The target is a helix-turn-helix transcriptional regulator from Eubacteriales.

Target sequence: MISYKPLWKLLIDHNMTKTDLQRAIKCSSNTIGKMTRGETISMKNLIEICELFNCQLSDIAIIENDKKIIEND

Starting antibody Fv, numbered sequentially along each chain: VH: QVQLQQPGAELVKPGASVKLSCKASGYTSIRYTMNWVKQRPGQGLEWIGNIWVHFLFINYNERFKSKATLTVDTSSSTAYMQLSSLTSDDSAVYYCARQEQYNLELFYWGQGTLVTVSA VL: EIVMTQAAPSVPVTPGESVSISCRSSKSLLLSTGHQELYWFLQRPGQSPQLLIYRASNRASGVPDRFSGSGSGTAFTLRISRVEAEDVGVYYCLQRSVLQSTFGAGTKLELK

Here is the predicted structure of the unmutated complex.
Amino acid sequence: MISYKPLWKLLIDHNMTKTDLQRAIKCSSNTIGKMTRGETISMKNLIEICELFNCQLSDIAIIENDKKIIEND
Amino acid sequence: QVQLQQPGAELVKPGASVKLSCKASGYTSIRYTMNWVKQRPGQGLEWIGNIWVHFLFINYNERFKSKATLTVDTSSSTAYMQLSSLTSDDSAVYYCARQEQYNLELFYWGQGTLVTVSA
Amino acid sequence: EIVMTQAAPSVPVTPGESVSISCRSSKSLLLSTGHQELYWFLQRPGQSPQLLIYRASNRASGVPDRFSGSGSGTAFTLRISRVEAEDVGVYYCLQRSVLQSTFGAGTKLELK
């Protein structure tokens, strides 16, 4: 399951809102909504986010296990 | 190497506007930020704002939002800053400063434009 | 807004001495990527600023190795070993961690 938690932390580091991100990369509100819901987005959008922050894909998204299963470890 | 050309001086009247230019020469990409910086005589540097040119993403220092307007013409490799409603407080040297997106040590400055606002 | 504080407005120095110039930020500049967007510039009298240090500790190309940057989080230092007469000028720190960049007020390096 994809998680954009690293991206949300990076936005906080930069004092950026999700609206600022949308304004920067000129993506749709639906794209922001997908990331908020933990859904996949296009590789083009991921590349643009990495270019904006001069970072790598792993700095903005990670693969997470189901919390219900992991919580008992 | 990139060189940034700015006019040396502008003499303007209070209440008018001025549009300052910053022309890049040399082989360049569009993956850079163009920053604008104010320096009053004997004072420090104040960041006005920038454009992330690849994204056309513009950011302002809050104190300059109603004073400055930043634009870029990529076909002529020229960035512009318009200063509006000029007062004597706007008399300063204005620098353009360009930083490459992927080679952060490449940070170029123009020689500055001295803006003098006099009645 | 992140406020950048350079507490010393000037630092007198004799050529050959080593000096340190401090810069503090009102918020940590450490990004989750591990980078700190802290920059040092020198403005010599009558000249445009020039970059010395990028990302806190990296010397720009052509900058002598007597210049070094260090620090983390909210506290940063520019060190100049064996100061030369050409090092006279005003040193500014700049943060670019947030969208509104801010300069410190500057520290003037003066010969005694």
């Amino acid at each position: 399951m994809i998680s954009y938690k690293p991206l949300w932390k990076l936005l906080i580091d930069h004092n950026m809102t999700k609206t600022d991100l949308q304004r920067a990369i000129k993506c749709s509100s639906n794209t922001i909504g997908k990331m908020t819901r933990g859904e996949t987005i296009s590789m083009k959008n991921l590349i643009e986010i990495c270019e904006l922050f001069n970072c790598q894909l792993s700095d903005i998204a990670i693969i997470e296990n189901d919390k219900k299963i992991i919580e008992n470890d | 190497q990139v060189q940034l050309q700015q006019p040396g001086a502008e003499l303007v009247k209070p209440g008018a506007s001025v549009k300052l230019s910053c022309k890049a020469s040399g082989y360049t990409s569009i993956r850079y930020t163009m920053n604008w910086v104010k320096q009053r005589p004997g004072q420090g540097l104040e960041w006005i704002g920038n454009i992330w040119v690849h994204f056309l993403f513009i950011n302002y220092n809050e104190r300059f939002k109603s004073k400055a307007t930043l634009t870029v013409d990529t076909s002529s490799s020229t960035a512009y800053m318009q200063l509006s409603s000029l007062t004597s407080d706007d008399s300063a040297v204005y620098y353009c400063a360009r930083q490459e997106q992927y080679n952060l040590e490449l940070f170029y400055w123009g020689q500055g434009t001295l803006v003098t606002v006099s009645a | 807004e992140i406020v950048m504080t350079q507490a010393a407005p000037s630092v007198p120095v004799t050529p050959g001495e080593s000096v340190s110039i401090s810069c503090r930020s009102s918020k940590s500049l450490l990004l989750s990527t591990g980078h700190q967007e802290l920059y040092w510039f020198l403005q010599r009298p009558g000249q445009s600023p020039q970059l010395l240090i990028y990302r806190a500790s990296n010397r720009a190309s052509g900058v002598p190795d007597r210049f070094s940057g260090s620090g983390s989080g909210t506290a940063f230092t520019l060190r100049i070993s064996r100061v030369e007469a050409e090092d006279v000028g005003v040193y500014y720190c700049l943060q670019r961690s947030v969208l509104q960049s801010t300069f410190g007020a500057g520290t003037k390096l003066e010969l005694k």

All structures and changes in binding described here are computed, not measured.

The first variant is heavy-chain Y102E plus light-chain L30M + L31Y. Tyr102, in CDR-H3, packs on target Glu51 and Asn54. In CDR-L1, Leu30 grazes target Asp13, and Leu31 rests on Asp13 and His14. The variant is predicted to perform far worse than the starting design, which remains the reference. No reliable pose emerges, so contacts cannot explain the loss, though a new carboxylate near Glu51 could be repelled.

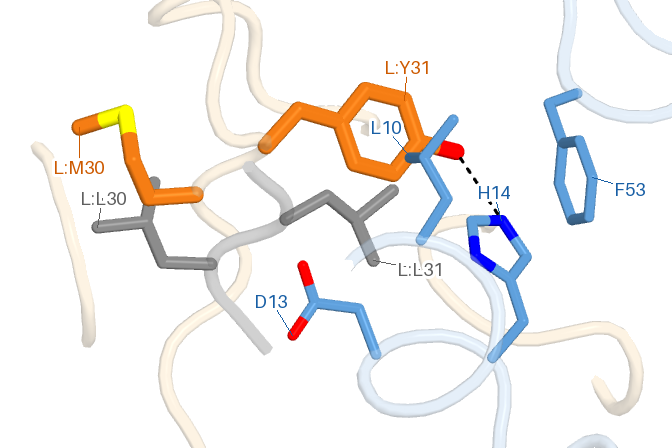
Light-chain L31Y and L30M near target Leu10, Asp13, His14 and Phe53, with old side chains gray, new ones orange and target residues blue. These views use one predicted model apiece and draw its polar contacts as dashes; a bond that most other predictions lack is treated as absent in the text.

Light-chain L31E + S32N + R55N alters Leu31, its neighbor Ser32, which hydrogen-bonds to target Asp13 through backbone and side chain, and CDR-L2 Arg55, which brushes target Asn54. The computed call is unfavorable. Glu31 hardly reaches Asp13 and His14, Asn32 keeps only the backbone bond, and Asn55 has no stable contact. Light-chain Lys27 also loses bonds to target Ile12 and Asn15. An acid probably makes a poor substitute for leucine beside Asp13.

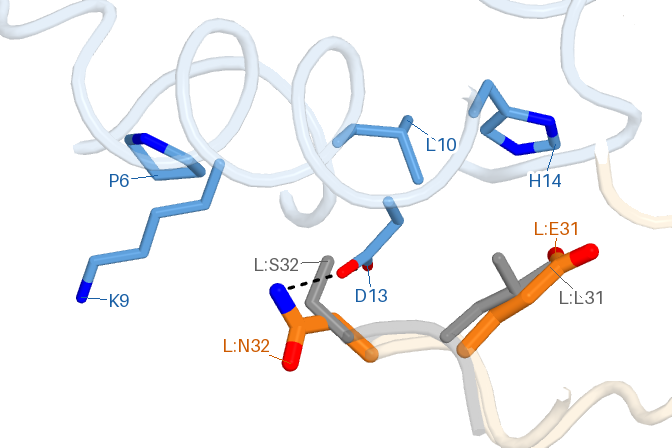
Light-chain S32N and L31E near target Lys9, Leu10, Asp13 and His14.

Light-chain L31G + S32Y + S97A changes the same pair at Asp13, along with CDR-L3 Ser97, whose backbone bonds to target His14. Bearing these substitutions, the binder is predicted to bind much less strongly. The complex cannot be modelled with confidence. Glycine removes the leucine's packing surface and may loosen the loop, but no single change can be blamed.

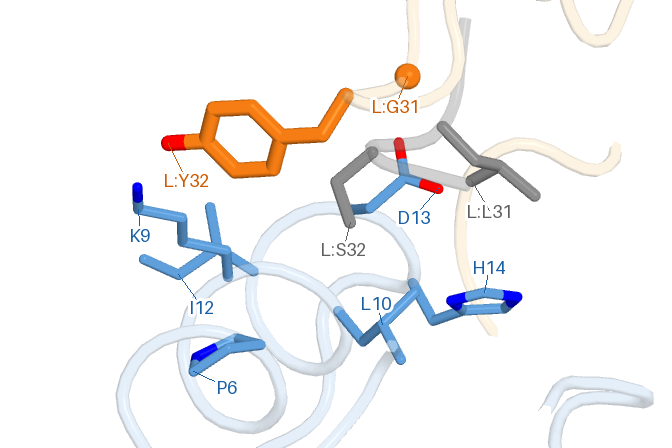
Light-chain S32Y and L31G near target Lys9, Leu10, Asp13 and His14.

Next is heavy-chain H54K + F55W + Y102L. In CDR-H2, His54 hydrogen-bonds to target Glu51, while Phe55 packs on Ile25, Glu51 and Leu52 and bonds to Lys26 through its backbone. Tyr102 lies against Glu51 and Asn54. The predicted classification is affinity-enhancing, and this variant becomes the reference.

Lys54 forms salt bridges with target Glu48 and Glu51. Trp55 keeps the old contacts, adds packing on Ala24 and Glu48, and hydrogen-bonds to Glu48. Leu102 packs on Glu51, and heavy-chain Leu104 and light-chain Arg55 engage target Asn54, although heavy-chain bonds to target Arg23 disappear. A positive charge between two helical glutamates and a larger ring on the adjoining nonpolar patch plausibly share the gain.

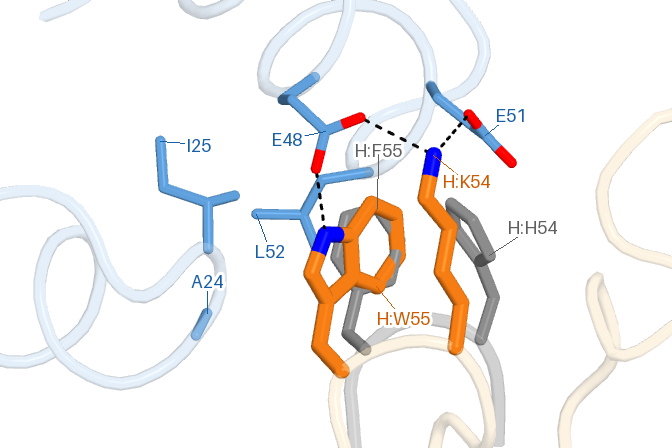
Heavy-chain F55W and H54K with target Ala24, Ile25, Glu48, Glu51 and Leu52.

Heavy-chain R31Q + F57L plus light-chain L31R replaces a CDR-H1 arginine salt-bridged to target Glu51, a CDR-H2 phenylalanine on target Arg23 and Ala24, and the leucine on Asp13 and His14. The variant is expected to perform worse than the reference. Gln31 offers Glu51 only a neutral hydrogen bond, and Leu57 touches only Ala24. Light-chain Arg31 packs on Asp13 and bonds to its backbone, but forms no salt bridge and leaves His14. Lost charge pairing and thinner packing may both contribute.

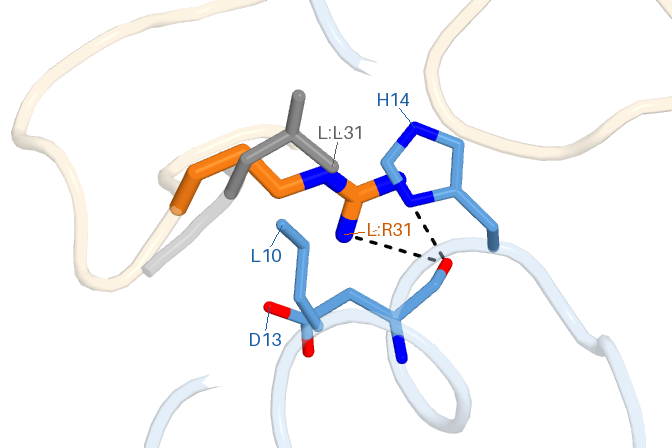
Light-chain L31R beside target Leu10, Asp13 and His14.

Heavy-chain L102Y plus light-chain R96M + S97G restores tyrosine where Leu102 packs on target Glu51. Arg96 has no steady target contact, and Ser97 bonds to His14 through its backbone. The modelled effect on binding is unfavorable. Tyr102 packs on Glu51 and Asn54 and bonds to the Glu51 backbone, Gly97 keeps its bond, and Met96 stays out of contact. Heavy-chain Lys54 and Leu104 lose packing, however, so the ring may gain its contacts at its neighbors' expense.

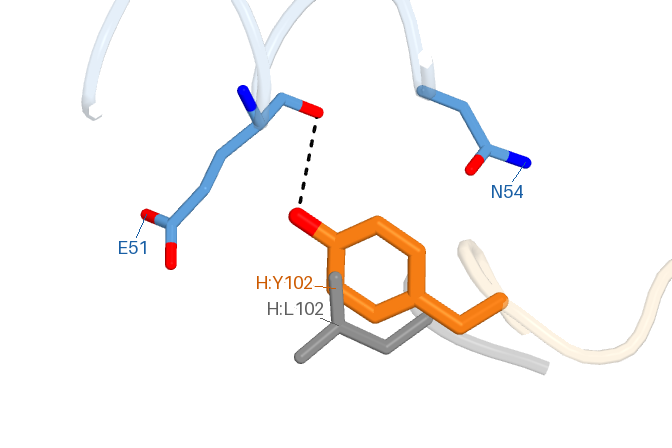
Heavy-chain L102Y beside target Glu51 and Asn54.

Light-chain L99M changes a single CDR-L3 residue, which packs on Met16 in a target loop. With this substitution, the binder is predicted to bind more strongly, and it becomes the reference. Met99 retains Met16 and reaches Asp20, while light-chain Val98 gains contacts with His14 and Met16. A few heavy-chain contacts with Glu48 and Glu51 lapse. The longer, unbranched side chain probably fits this surface better while staying nonpolar.

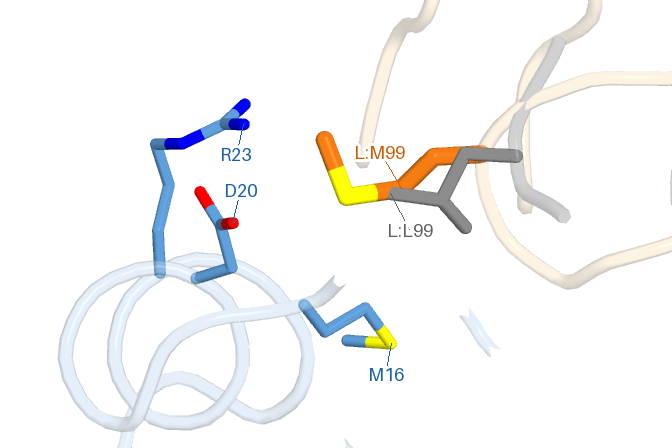
Light-chain L99M with target Met16, Asp20 and Arg23.

In heavy-chain R31K + W52Y plus light-chain R96Q, the outgoing Arg31 pairs with target Glu51, CDR-H2 Trp52 packs on target Leu52, and Arg96 makes no lasting contact. The computed classification is affinity-enhancing, so all three changes enter the reference. Lys31 keeps the salt bridge, Tyr52 keeps Leu52, and Gln96 remains off the target. Nearby, heavy-chain Lys54 gains packing on Glu48, and a backbone bond to target Asn54 passes from heavy-chain Gln101 to Leu102. These small shifts do not clearly explain the gain.

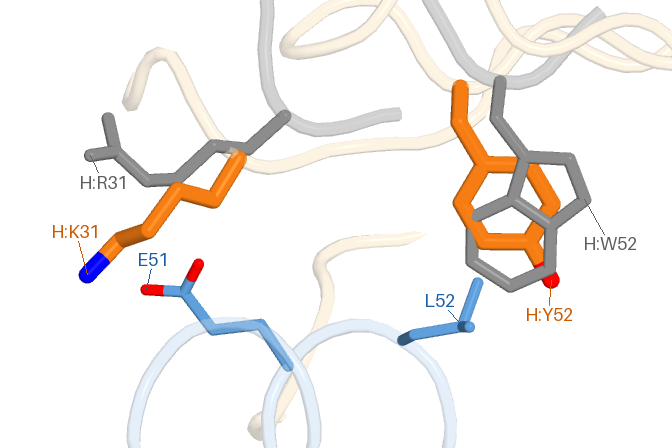
Heavy-chain W52Y and R31K with target Glu51 and Leu52.

Light-chain S32Y, now alone, replaces the serine that bonds to target Asp13 through both backbone and side chain. The variant is predicted to perform on par with the reference and is not carried forward. Tyr32 keeps the backbone bond and trades the other for packing on target Pro6 and Lys9, apparently an even exchange. This suggests that tyrosine here was not the sole cause of the earlier loss with L31G and S97A.

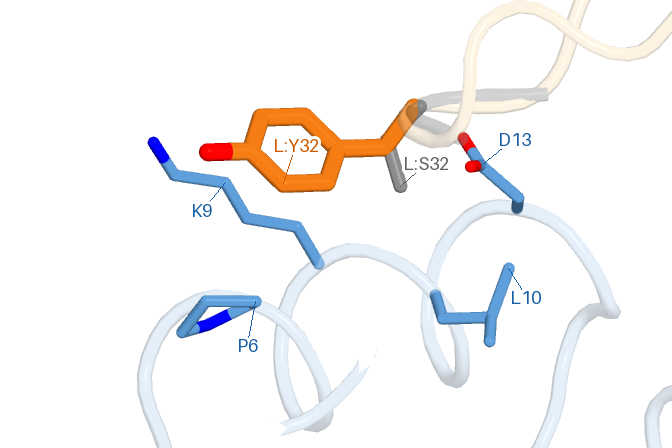
Light-chain S32Y with target Pro6, Lys9, Leu10 and Asp13.

Heavy-chain Q101Y + L102A plus light-chain S32T alters Gln101, bonded to the target Glu51 backbone, Leu102, packed on Glu51 and Asn54, and Ser32 at Asp13. The predicted call is strongly unfavorable. Tyr101 packs on Glu51 and makes a backbone bond to Asn54, and Thr32 preserves both Asp13 bonds while touching Lys9. Ala102 loses steady contact altogether, making the shortened side chain the likeliest cause, though it is not isolated.

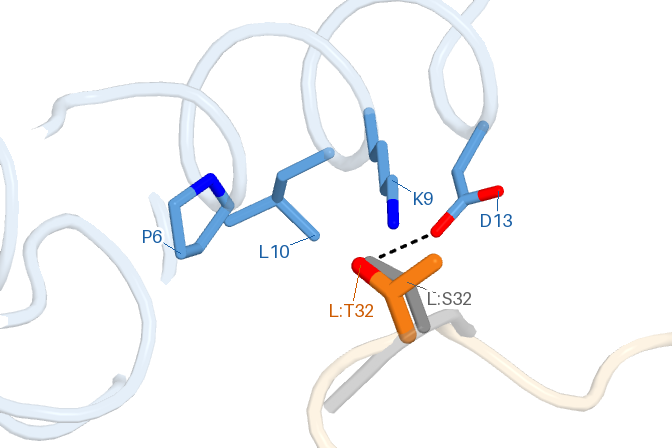
Light-chain S32T with target Pro6, Lys9, Leu10 and Asp13.

Heavy-chain L102R changes only that leucine, which packs on Glu51 and Asn54 and bonds to Asn54 through its backbone. The binder is now expected to bind less strongly. Arg102 hydrogen-bonds to Asn54 and to the backbones of target Cys50 and Cys55, but the packing is gone and no salt bridge with Glu51 forms. Polar bonds seem not to repay the loss of a close nonpolar fit.

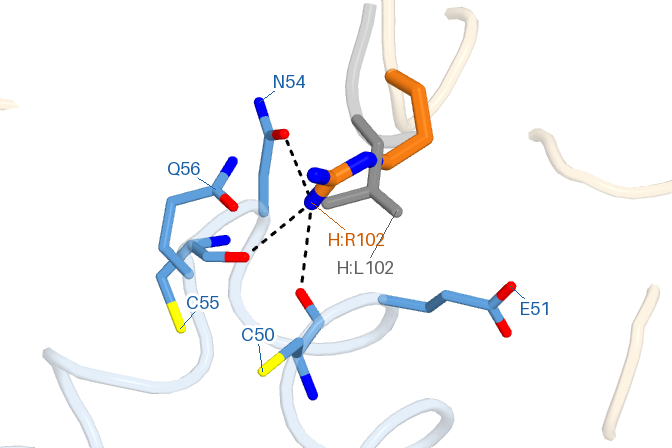
Heavy-chain L102R with target Cys50, Glu51, Asn54 and Cys55.

Heavy-chain F57L + L104F plus light-chain R55K follows. Phe57 now rests on target Ala24 and Leu52. Leu104 and Arg55 both pack on target Asn54, and Arg55 also bonds to its backbone. The modelled classification is sharply affinity-reducing. Leu57 loses Leu52, Phe104 still packs on Asn54, and Lys55 only skims it. Light-chain Leu31 also loses His14. Weakening several patches together may account for the size of the drop.

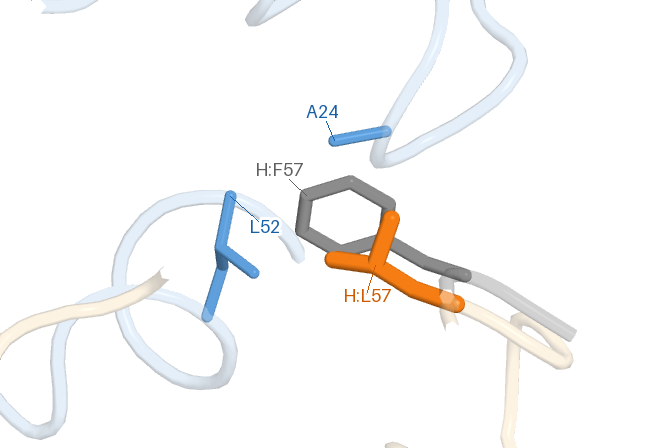
Heavy-chain F57L beside target Ala24 and Leu52.

Heavy-chain Q101S shortens the CDR-H3 glutamine that bonds to the target Glu51 backbone. Predicted performance is about level with the reference, which is retained. Ser101 makes only glancing contact with Glu51 and Asn54, so the glutamine's bond appears to contribute little.

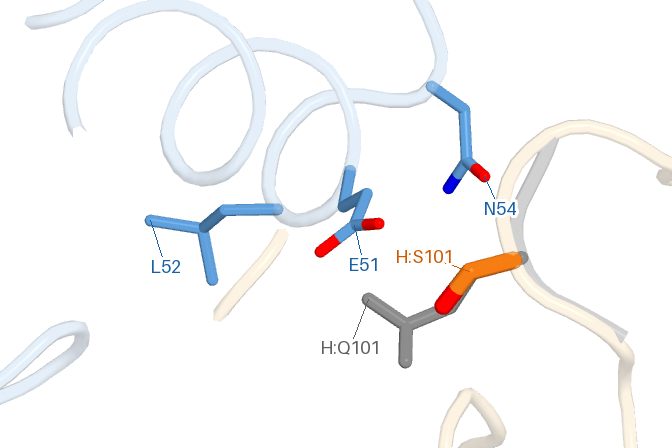
Heavy-chain Q101S near target Glu51, Leu52 and Asn54.

Heavy-chain Y52L plus light-chain S32Q + V98Q replaces the ring on target Leu52, the serine bonded to Asp13 and the valine packed on His14. The computed call is strongly unfavorable. The binder's new leucine scarcely reaches target Leu52, Gln32 packs on Lys9 but keeps only its backbone bond to Asp13, and Gln98 shifts to Asn15. Heavy-chain Phe57 loses Ala24, and light-chain Leu31 loses His14. Eroded packing in both chains is the probable cause.

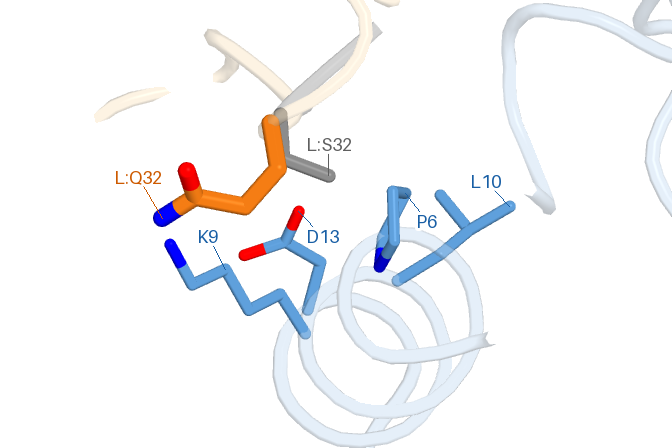
Light-chain S32Q with target Pro6, Lys9, Leu10 and Asp13.

Heavy-chain K31G + F57L plus light-chain S97G changes the lysine paired with target Glu51, the ring on Ala24 and Leu52, and a serine that now only grazes Asp13 and His14. Carrying these changes, the binder is predicted to bind less strongly. Gly31 has no stable contact, Leu57 again holds only Ala24, and Gly97 brushes His14. The missing salt bridge and ring both offer plausible explanations.

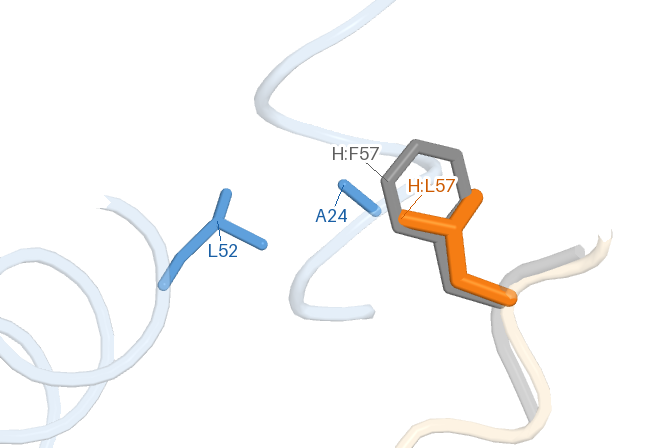
Heavy-chain F57L near target Ala24 and Leu52.

The best design overall carries heavy-chain R31K + W52Y + H54K + F55W + Y102L and light-chain R96Q + L99M. It is predicted to bind far better than the starting design, with a confidently modelled interface.

Final sequence: VH: QVQLQQPGAELVKPGASVKLSCKASGYTSIKYTMNWVKQRPGQGLEWIGNIYVKWLFINYNERFKSKATLTVDTSSSTAYMQLSSLTSDDSAVYYCARQEQLNLELFYWGQGTLVTVSA VL: EIVMTQAAPSVPVTPGESVSISCRSSKSLLLSTGHQELYWFLQRPGQSPQLLIYRASNRASGVPDRFSGSGSGTAFTLRISRVEAEDVGVYYCLQQSVMQSTFGAGTKLELK

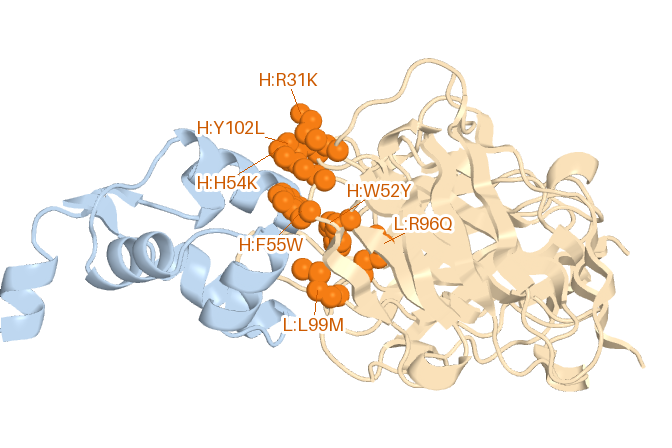
The whole final complex, with the target pale blue, the binder pale orange and side chains that differ from the start shown as orange spheres.

For this target, the predictions favor positive charges at heavy-chain 31 and 54, where lysines pair with Glu51 and, from position 54, with Glu48. They favor aromatic rings at heavy-chain 52, 55 and 57 over the patch formed by target Ala24, Ile25 and Leu52. Around target Asn54, the preferred set is leucine at heavy-chain 102 and 104 with arginine at light-chain 55. Light-chain Leu31 and Val98 supply nonpolar packing on His14, and light-chain Met99 finishes against target Met16, Leu52 and Phe53. Heavy-chain 101 tolerates serine, and light-chain 32 tolerates tyrosine, which keeps the backbone bond to Asp13.

The predictions argue against arginine at heavy-chain 102. They also discourage removing the charge at heavy-chain 31, trading the rings at heavy-chain 52 or 57 for leucine, putting alanine or glutamate at heavy-chain 102, and replacing light-chain Leu31. Those last warnings are less certain, because each change appears only in combination with others.